Substitutions in a minibinder against YceD

The target was large ribosomal RNA subunit accumulation protein YceD, from a Gammaproteobacteria bacterium.

Target sequence: MTEVTPQHSLNPGDLARARASVEYRVVPDAFVRLGTAVARHEEAVTVGLRFAPVRGGGIRVRGMASTTVIAACQTCLEELQLTLAAEIDLLLHSEAEVLEAQPIDQDTLQYAEGVLGCTDLVEDQLLLELPMVPRHGTDCMDTLDYTAPPAPELRRSSPFDALRDIDLPV

Starting binder sequence: NEVEYYMGKLEWLMEERRKAQEVLEAVEAEEGGSEEQEEAIAALQEFIRGVERLLLLAMKRMMRAMQQ

Backbone model:
């Protein structure tokens, strides 16, 4: 287990009231959705977030999260290490009307106190950064094979197989 | 292309939501009352809520990319 800092208040509402800045690392096991979307996730997620209340009852969350994951290259099917780095700038509010009024360049999330923790927000942001068709650069194509256009079928088989874990295992 | 990136994400997430909803309906249709069934329903509902959050974020990012 990667060492997690002893910051144990992960409630965004409490952190915003305190105008807190937090920095910590989270073990991969906390990120179930990310783990089902990749072949392996072994590096702790590094998180840095700042919280502030906003006029009108919302919470602004700003910062970053980063990790590495292992996926299968969709061209050569060998393992590929991906760096996921998310820049976070979220407005949380309980009222959909307030969120809908925000500029298009402001990420928003409907939030009721106690429903979501910081780990949930971070995982959402990392999943947005995860490419659905991971590939090495151009080096996989240097082999000069004669034409073999298999791309559509390879694309379909990978995402579905990786996600069958959403079926209930219990 | 950023629009294509988020469009692909939306397609993937909508399929994930559809699959999870089917599993949830199947679990709910079982004759119920066990703690295991209740835990399974709760886990599936939480997963679906996470997918729905991500759908909304991806949609907003795609719309942002379309406006340049």
């Amino acid at each position: 287990m990667t060492e997690v800092t002893p910051q144990h208040s992960l409630n965004p509402g409490d952190l915003a009231r305190a105008r807190a800045s937090v920095e910590y690392r989270v073990v991969p096991d906390a990120f179930v959705r990310l783990g089902t979307a990749v072949a392996r996730h072994e590096e702790a997620v590094t998180v840095g977030l700042r919280f502030a209340p906003v006029r009108g009852g919302g919470i602004r969350v700003r910062g970053m999260a980063s990790t590495t994951v292992i996926a299968a290259c969709q061209t050569c099917l060998e393992e590929l290490q991906l760096t996921l780095a998310a820049e976070i700038d979220l407005l949380l509010h309980s009222e959909a009307e307030v969120l809908e009024a925000q500029p298009i360049d402001q990420d928003t999330l409907q939030y009721a106190e106690g429903v979501l923790g910081c780990t949930d927000l971070v995982e959402d942001q990392l999943l947005l950064e995860l490419p659905m068709v991971p590939r090495h650069g151009t080096d996989c194509m240097d082999t000069l094979d004669y034409t073999a256009p298999p791309a559509p079928e390879l694309r379909r088989s990978s995402p579905f197989d990786a996600l069958r874990d959403i079926d209930l295992p219990v | 292309n950023e629009v294509e990136y988020y469009m692909g994400k939306l397609e993937w997430l909508m399929e994930e939501r559809r699959k999870a909803q089917e599993v949830l309906e199947a679990v709910e249709a079982e004759e119920g009352g066990s703690e295991e069934q209740e835990e399974a329903i709760a886990a599936l509902q939480e997963f679906i809520r996470g997918v729905e959050r991500l759908l909304l974020l991806a949609m907003k990012r795609m719309m942002r990319a379309m406006q340049q």

All structures, and every gain, loss or lack of change described here, were computed rather than measured.

Trial 1. W12→Y, in the binder's first helix, was predicted to be beneficial. Tryptophan had rested against target M132 and P159, and tyrosine kept only M132. The smaller ring may have fitted more easily, although the contacts did not explain the gain. This variant became the template.

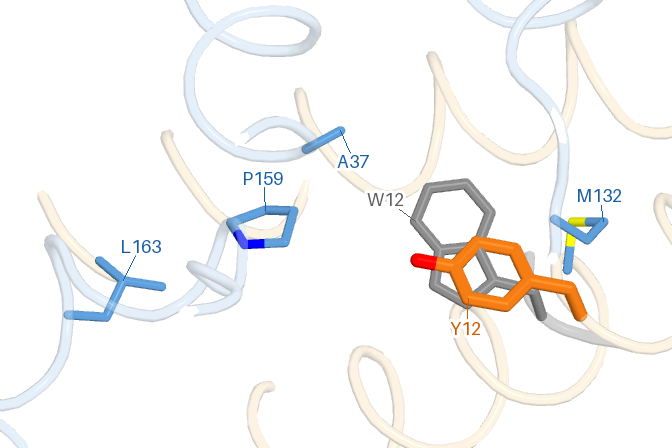
W12→Y near target M132 and P159, with the old side chain gray, the new one orange and target residues blue. Each close-up shows one of several predicted models, with close polar atoms joined by dashes; the text follows the consensus of the predictions, so the two can differ.

Trial 2. L54→P, in the second helix, ranked far worse. Leucine had lain against target D124, L127 and L128, whereas the variant could not be placed reliably. Proline lacks a backbone amide hydrogen and probably disrupted the helix at a central contact.

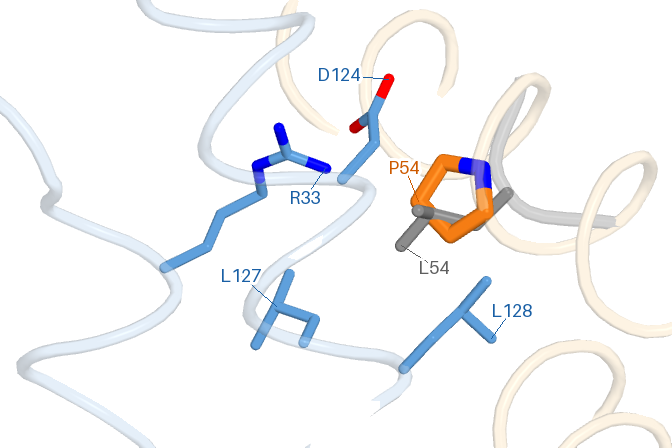
L54→P beside target D124, L127 and L128.

Trial 3. With E16→Y in the first helix, computed binding fell sharply. Glutamate had only grazed target F160. Tyrosine reached target T36 and I166, and the binder shifted, bringing its F47 and G50 to target R33. The added contacts suggested no cause for the loss, though the ring may have forced a less favorable placement.

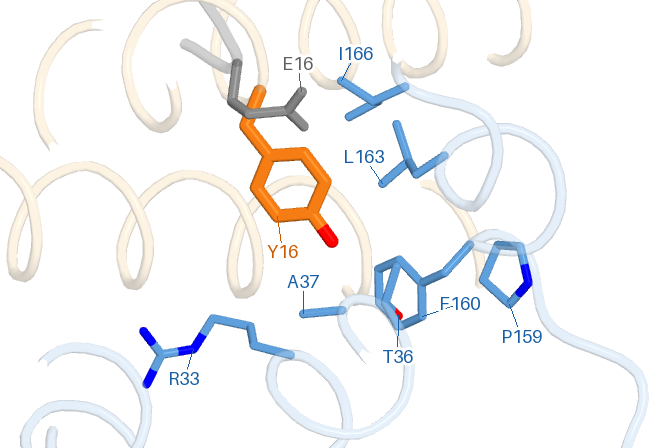
E16→Y with target T36, F160 and I166.

Trial 4. G8→A/K60→I was predicted to bind more weakly. In the first helix, position 8 lost its marginal contact with target M132. In the second, K60 had touched target I104 and hydrogen-bonded to T108 and the Q106 backbone. The binder adopted a different pose, with I60 against target D124, L127, L128 and F160. Losing the polar anchor may have allowed this move, but neither substitution was tested alone.

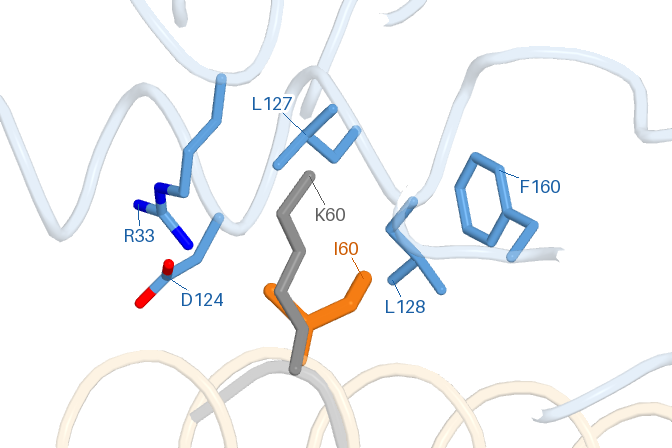
K60→I with target D124, L127, L128 and F160, the old binder superimposed on the new pose.

Trial 5. F47→Y/L54→V, both in the second helix, ranked better. Tyrosine kept phenylalanine's contact with target F160 and added V32 and R33, while valine retained leucine's contacts with target D124, L127 and L128. The pose shifted, bringing binder Y5, K9 and Y12 against target P131, L127 and A37, respectively, although binder R61 lost its hydrogen bond to target Q125. The shorter valine may have let the helices settle differently, but the credit could not be divided. Both substitutions entered the template.

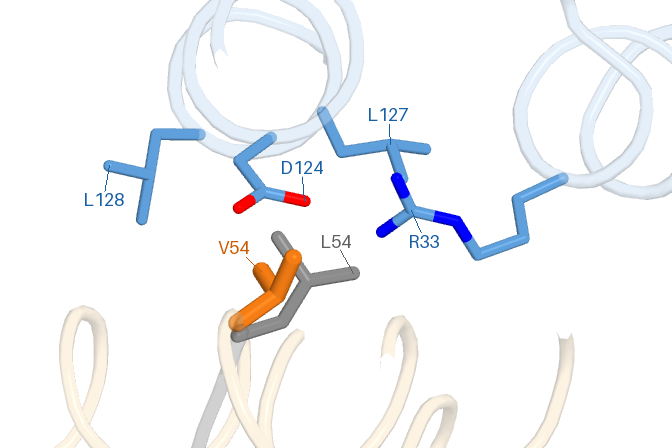
L54→V beside target D124, L127 and L128.

Trial 6. Computed binding went down with Y12→V/K60→Y. Valine still met target M132 but no longer reached A37. Y60 kept a hydrogen bond to target T108 and lay against D107, giving up I104 and the Q106 backbone. As the pose shifted, binder Y5 also lost its bonds to the target backbone at L128 and E129. Either the reduced bulk at 12 or the ring at 60 could have been responsible.

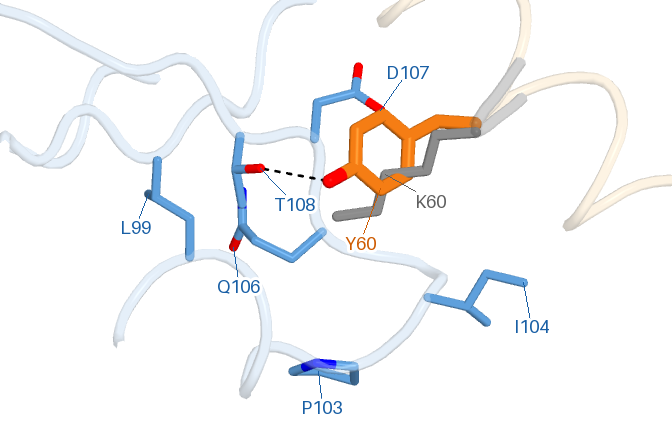
K60→Y with target I104, Q106, D107 and T108.

Trial 7. E46→D/R61→E, in the second helix, was predicted to be strongly deleterious. Position 46 withdrew from the like-charged target D120, but position 61 lost its salt bridge to target D107 and only brushed L128 in a shifted pose. Placing a carboxylate near the target's acidic D107 and E129 was the likelier cause, though it was not isolated.

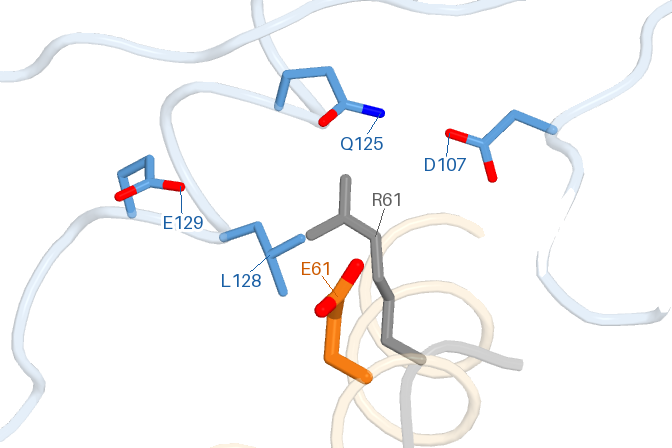
R61→E with target D107, Q125, L128 and E129.

Trial 8. L44→I, in the second helix, was predicted to be neutral. Leucine had touched target F160 and L163, and isoleucine kept F160 alone, suggesting that the L163 contact mattered little. The template kept leucine.

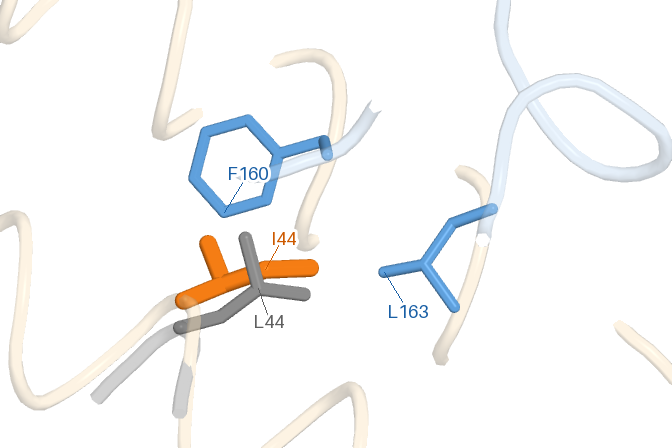
L44→I beside target F160 and L163.

Trial 9. V51→E, also in the second helix, ranked worse. Valine had made only slight contact with target R33, and glutamate formed a salt bridge with target R155. However, binder K9, Y12 and Y47 lost contact with target L127, A37 and V32, respectively. The new ion pair apparently did not repay the lost nonpolar packing.

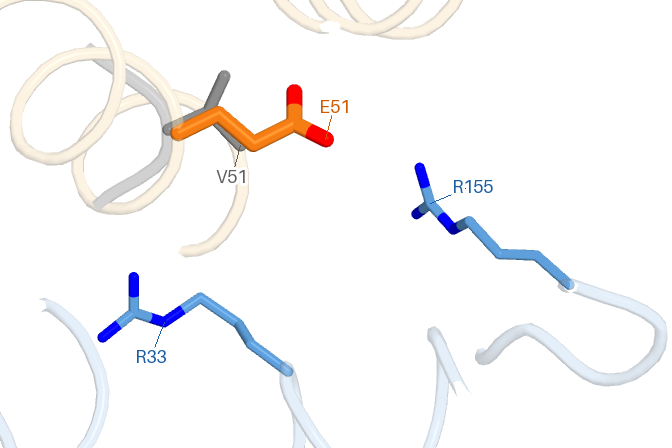
V51→E with target R33 and R155.

Trial 10. L57→I/R61→M lowered computed binding greatly, and no dependable complex was obtained. In the template's second helix, L57 had lain against target D107 and L128, and R61 had paired with D107. Methionine cannot form that salt bridge, and β-branched isoleucine may have fitted poorly, but the effects were not separated.

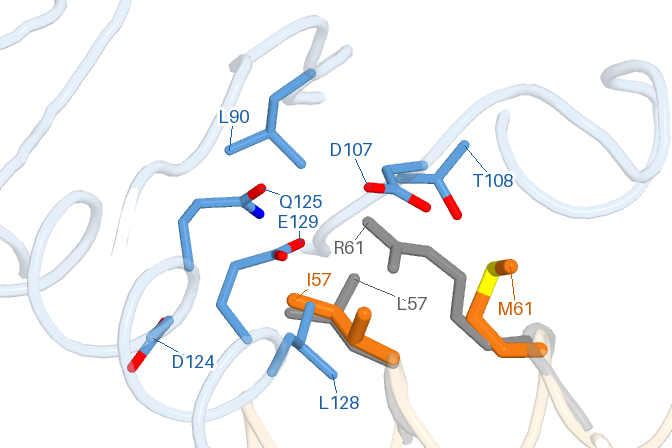
L57→I/R61→M near target D107, L128 and E129, the variant superimposed on the earlier design's pose.

Trial 11. The R53→Q variant was predicted to bind much more weakly. From the second helix, arginine had formed a salt bridge with target D124 and lain along L109 and L116, despite the nearby positive charge of target R33. Glutamine still touched L109 and D124 and hydrogen-bonded to the T108 backbone, but lost the salt bridge and L116. The pose shifted and first-helix contacts were lost. Arginine's charge and reach therefore appeared to outweigh any repulsion from R33.

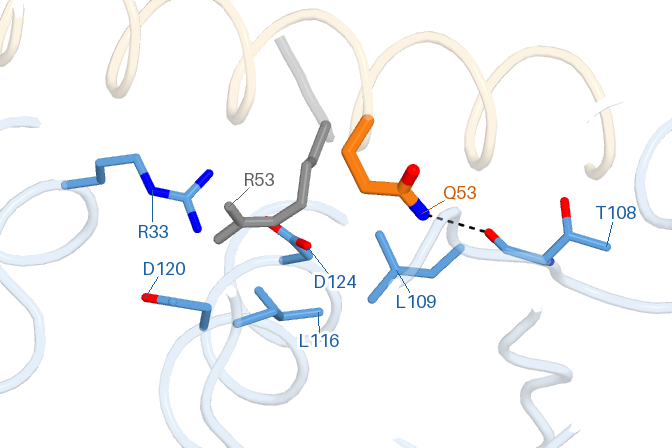
R53→Q with target R33, T108, L109, L116 and D124.

Trial 12. R61→H left computed binding about the same. Histidine replaced the salt bridge to target D107 with a hydrogen bond and lay against D107 and L128, while binder K9 and V54 lost contact with target L127 and L128, respectively. A well-placed donor with some packing could apparently stand in for the ion pair. The template kept arginine.

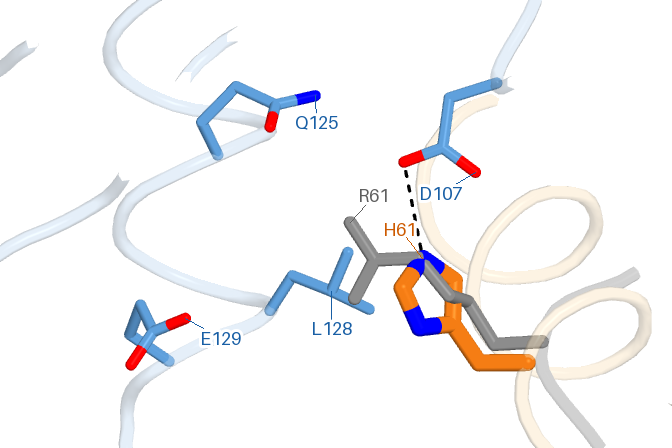
R61→H with target D107 and L128.

Trial 13. R53→K/V54→A ranked far worse, and the binder's position became uncertain. Lysine preserved the charge that had paired with target D124 but lacked arginine's broad guanidinium group. Alanine offered little to cover target L127 and L128. Either change may have undermined the center of the interface.

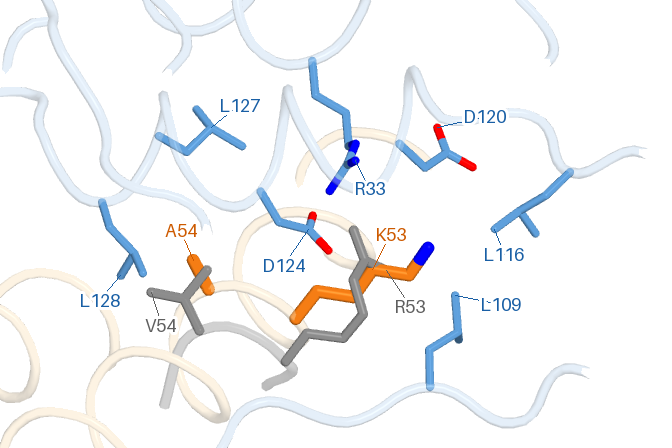
R53→K/V54→A with target L109, L116, D124, L127 and L128.

Trial 14. K9→R/K60→F was predicted to be deleterious. In the first helix, arginine kept lysine's hydrogen bonds to the target backbone at L127 and L130 and its packing with L128 and M132. F60 rested on target D107 and T108 but could not replace lysine's hydrogen bonds, and binder Y5 lost its bonds to the target backbone at L128–L130. The contacts pointed more toward position 60, without proving it.

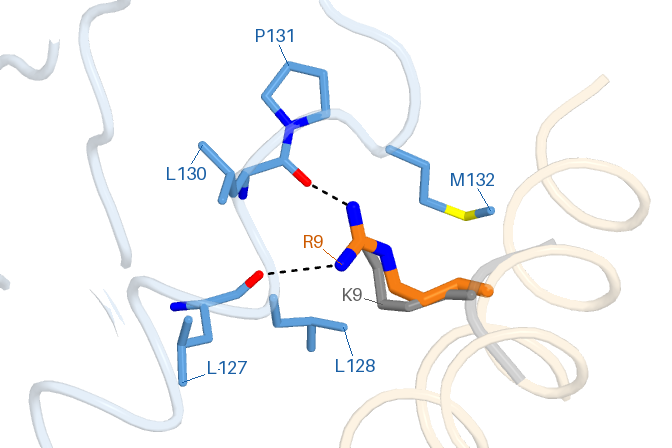
K9→R with target L127, L128, L130 and M132, the old binder superimposed on the new pose.

Trial 15. For A40→F/R61→K, both in the second helix, computed binding dropped steeply, with no reliable placement. A40 had made no consistent target contact in the template, so the ring had no evident pocket to fill. Lysine kept the charge at 61 but may have met target D107 less well. The cause remained unresolved.

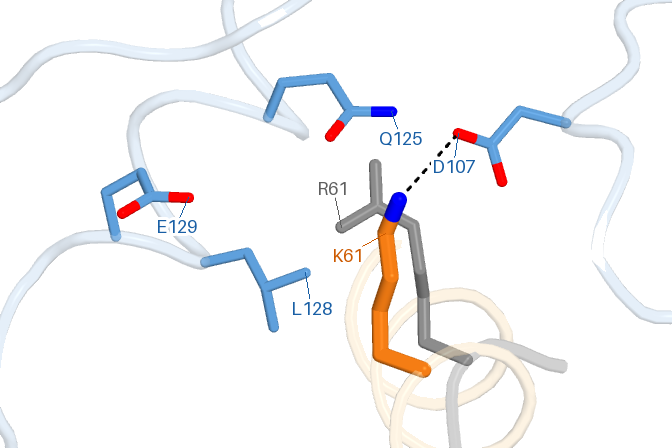
R61→K with target D107, Q125, L128 and E129.

Trial 16. K9→F/K60→F ranked far worse. F9 kept contact with target L127, L128 and M132 but lost the backbone hydrogen bonds, F60 scarcely reached target T108, and the pose shifted. This variant differed from that of trial 14 only at position 9, so phenylalanine suited the site less than arginine in this background, perhaps because its rigid ring fitted poorly.

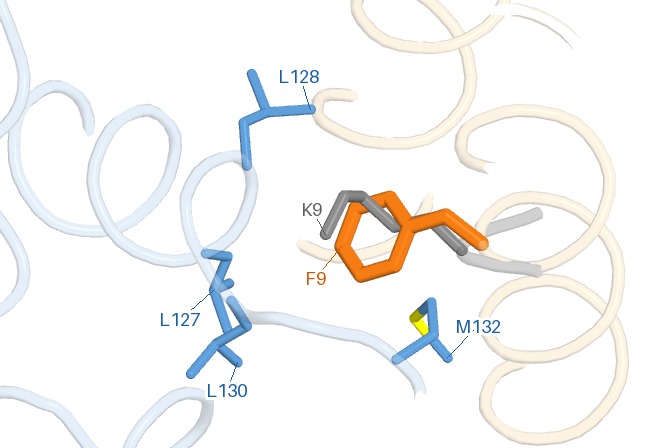
K9→F with target L127, L128, L130 and M132.

Trial 17. R61→Q was predicted to be strongly deleterious. Glutamine removed the charge that had paired with target D107, and the complex could not be modelled with confidence. Since histidine had been tolerated, charge alone was an incomplete explanation, and the shape and placement of the donor probably also mattered.

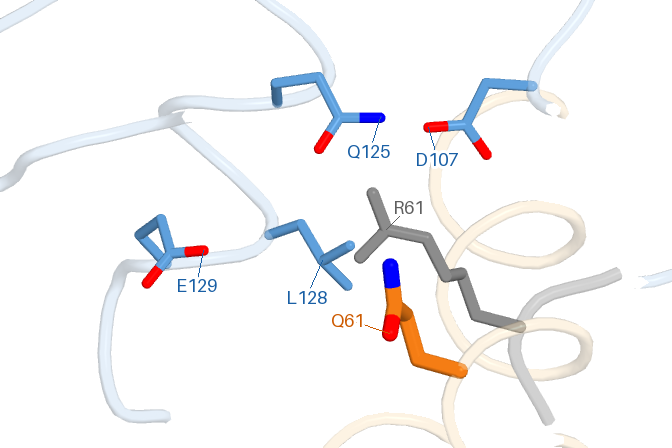
R61→Q with target D107, Q125, L128 and E129.

Trial 18. Y5→H/K9→L, both in the first helix, was predicted to bind more tightly. Tyrosine had hydrogen-bonded to the target backbone at L128–L130 and touched P131, whereas histidine kept only the L128 bond. Leucine gave up lysine's backbone bonds and L127 contact but stayed against target L128 and M132. Binder R61 gained a hydrogen bond to target Q125 and contact with L128, while binder K60 lost target I104 and Q106. An aliphatic group may have suited the nonpolar patch better than a partly buried charge, though neither substitution was isolated. Both entered the template.

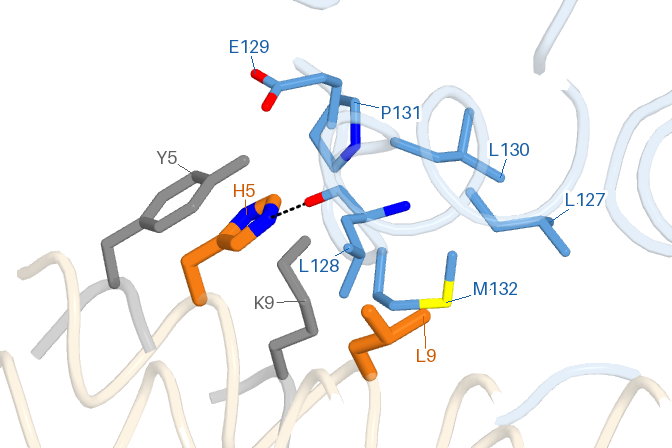
Y5→H/K9→L with target L127–M132.

Trial 19. V27→K/A58→F ranked far worse. In the first helix, position 27 lost its faint contact with target L168. In the second, phenylalanine pressed against target L128, which alanine had only skimmed, and the pose shifted. The ring may have crowded the interface, but an effect of the lysine could not be excluded.

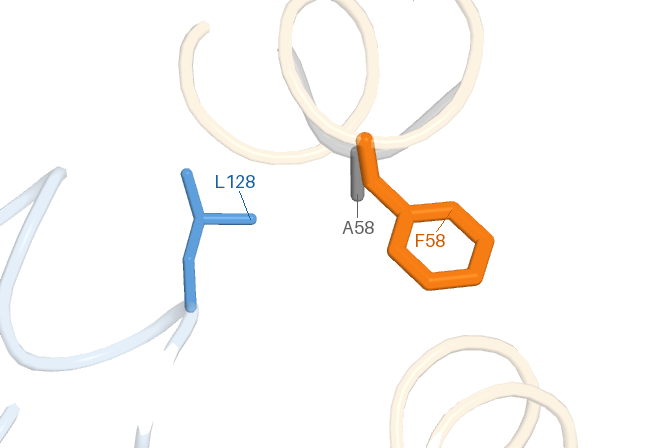
A58→F beside target L128.

The best design was that of trial 18, carrying Y5→H/K9→L/W12→Y/F47→Y/L54→V. It ranked far better than the starting binder, and its interface was predicted with confidence.

Final binder sequence: NEVEHYMGLLEYLMEERRKAQEVLEAVEAEEGGSEEQEEAIAALQEYIRGVERVLLLAMKRMMRAMQQ

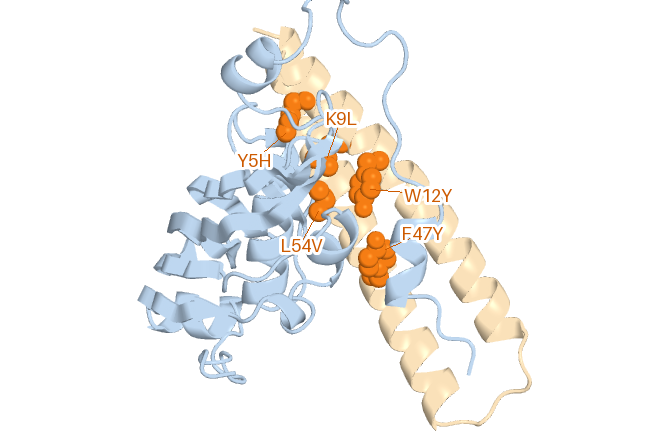
The final complex, with the target pale blue, the binder pale orange and side chains that differ from the start as orange spheres.

For this target, the predictions favored medium-sized aliphatic side chains over the nonpolar patch at target L127, L128 and M132, supplied by binder L9, V54 and L57. Tyrosines flanked them, with binder Y12 on target A37 and M132 and binder Y47 on target V32 and R33. Binder H5 donated a hydrogen bond to the target L128 backbone.

Along the target's acidic surface, the predictions favored long basic side chains. Binder R53 paired with target D124, and binder R61 with target D107 and E129, with histidine the only tolerated alternative found at 61. Binder K60 bonded to target T108, and the untested binder R64 paired with target D107 and lay against I104 and D105.

The predictions disfavored proline at binder position 54, tyrosine at 16, glutamate at 51 and glutamine at 53 or 61. Less certainly, because they appeared only in pairs, they disfavored replacing K60 with a nonpolar or aromatic residue, placing an acid at 61, and adding phenylalanine at 9, 40 or 58. New contacts often failed to help when they came at the expense of existing ones.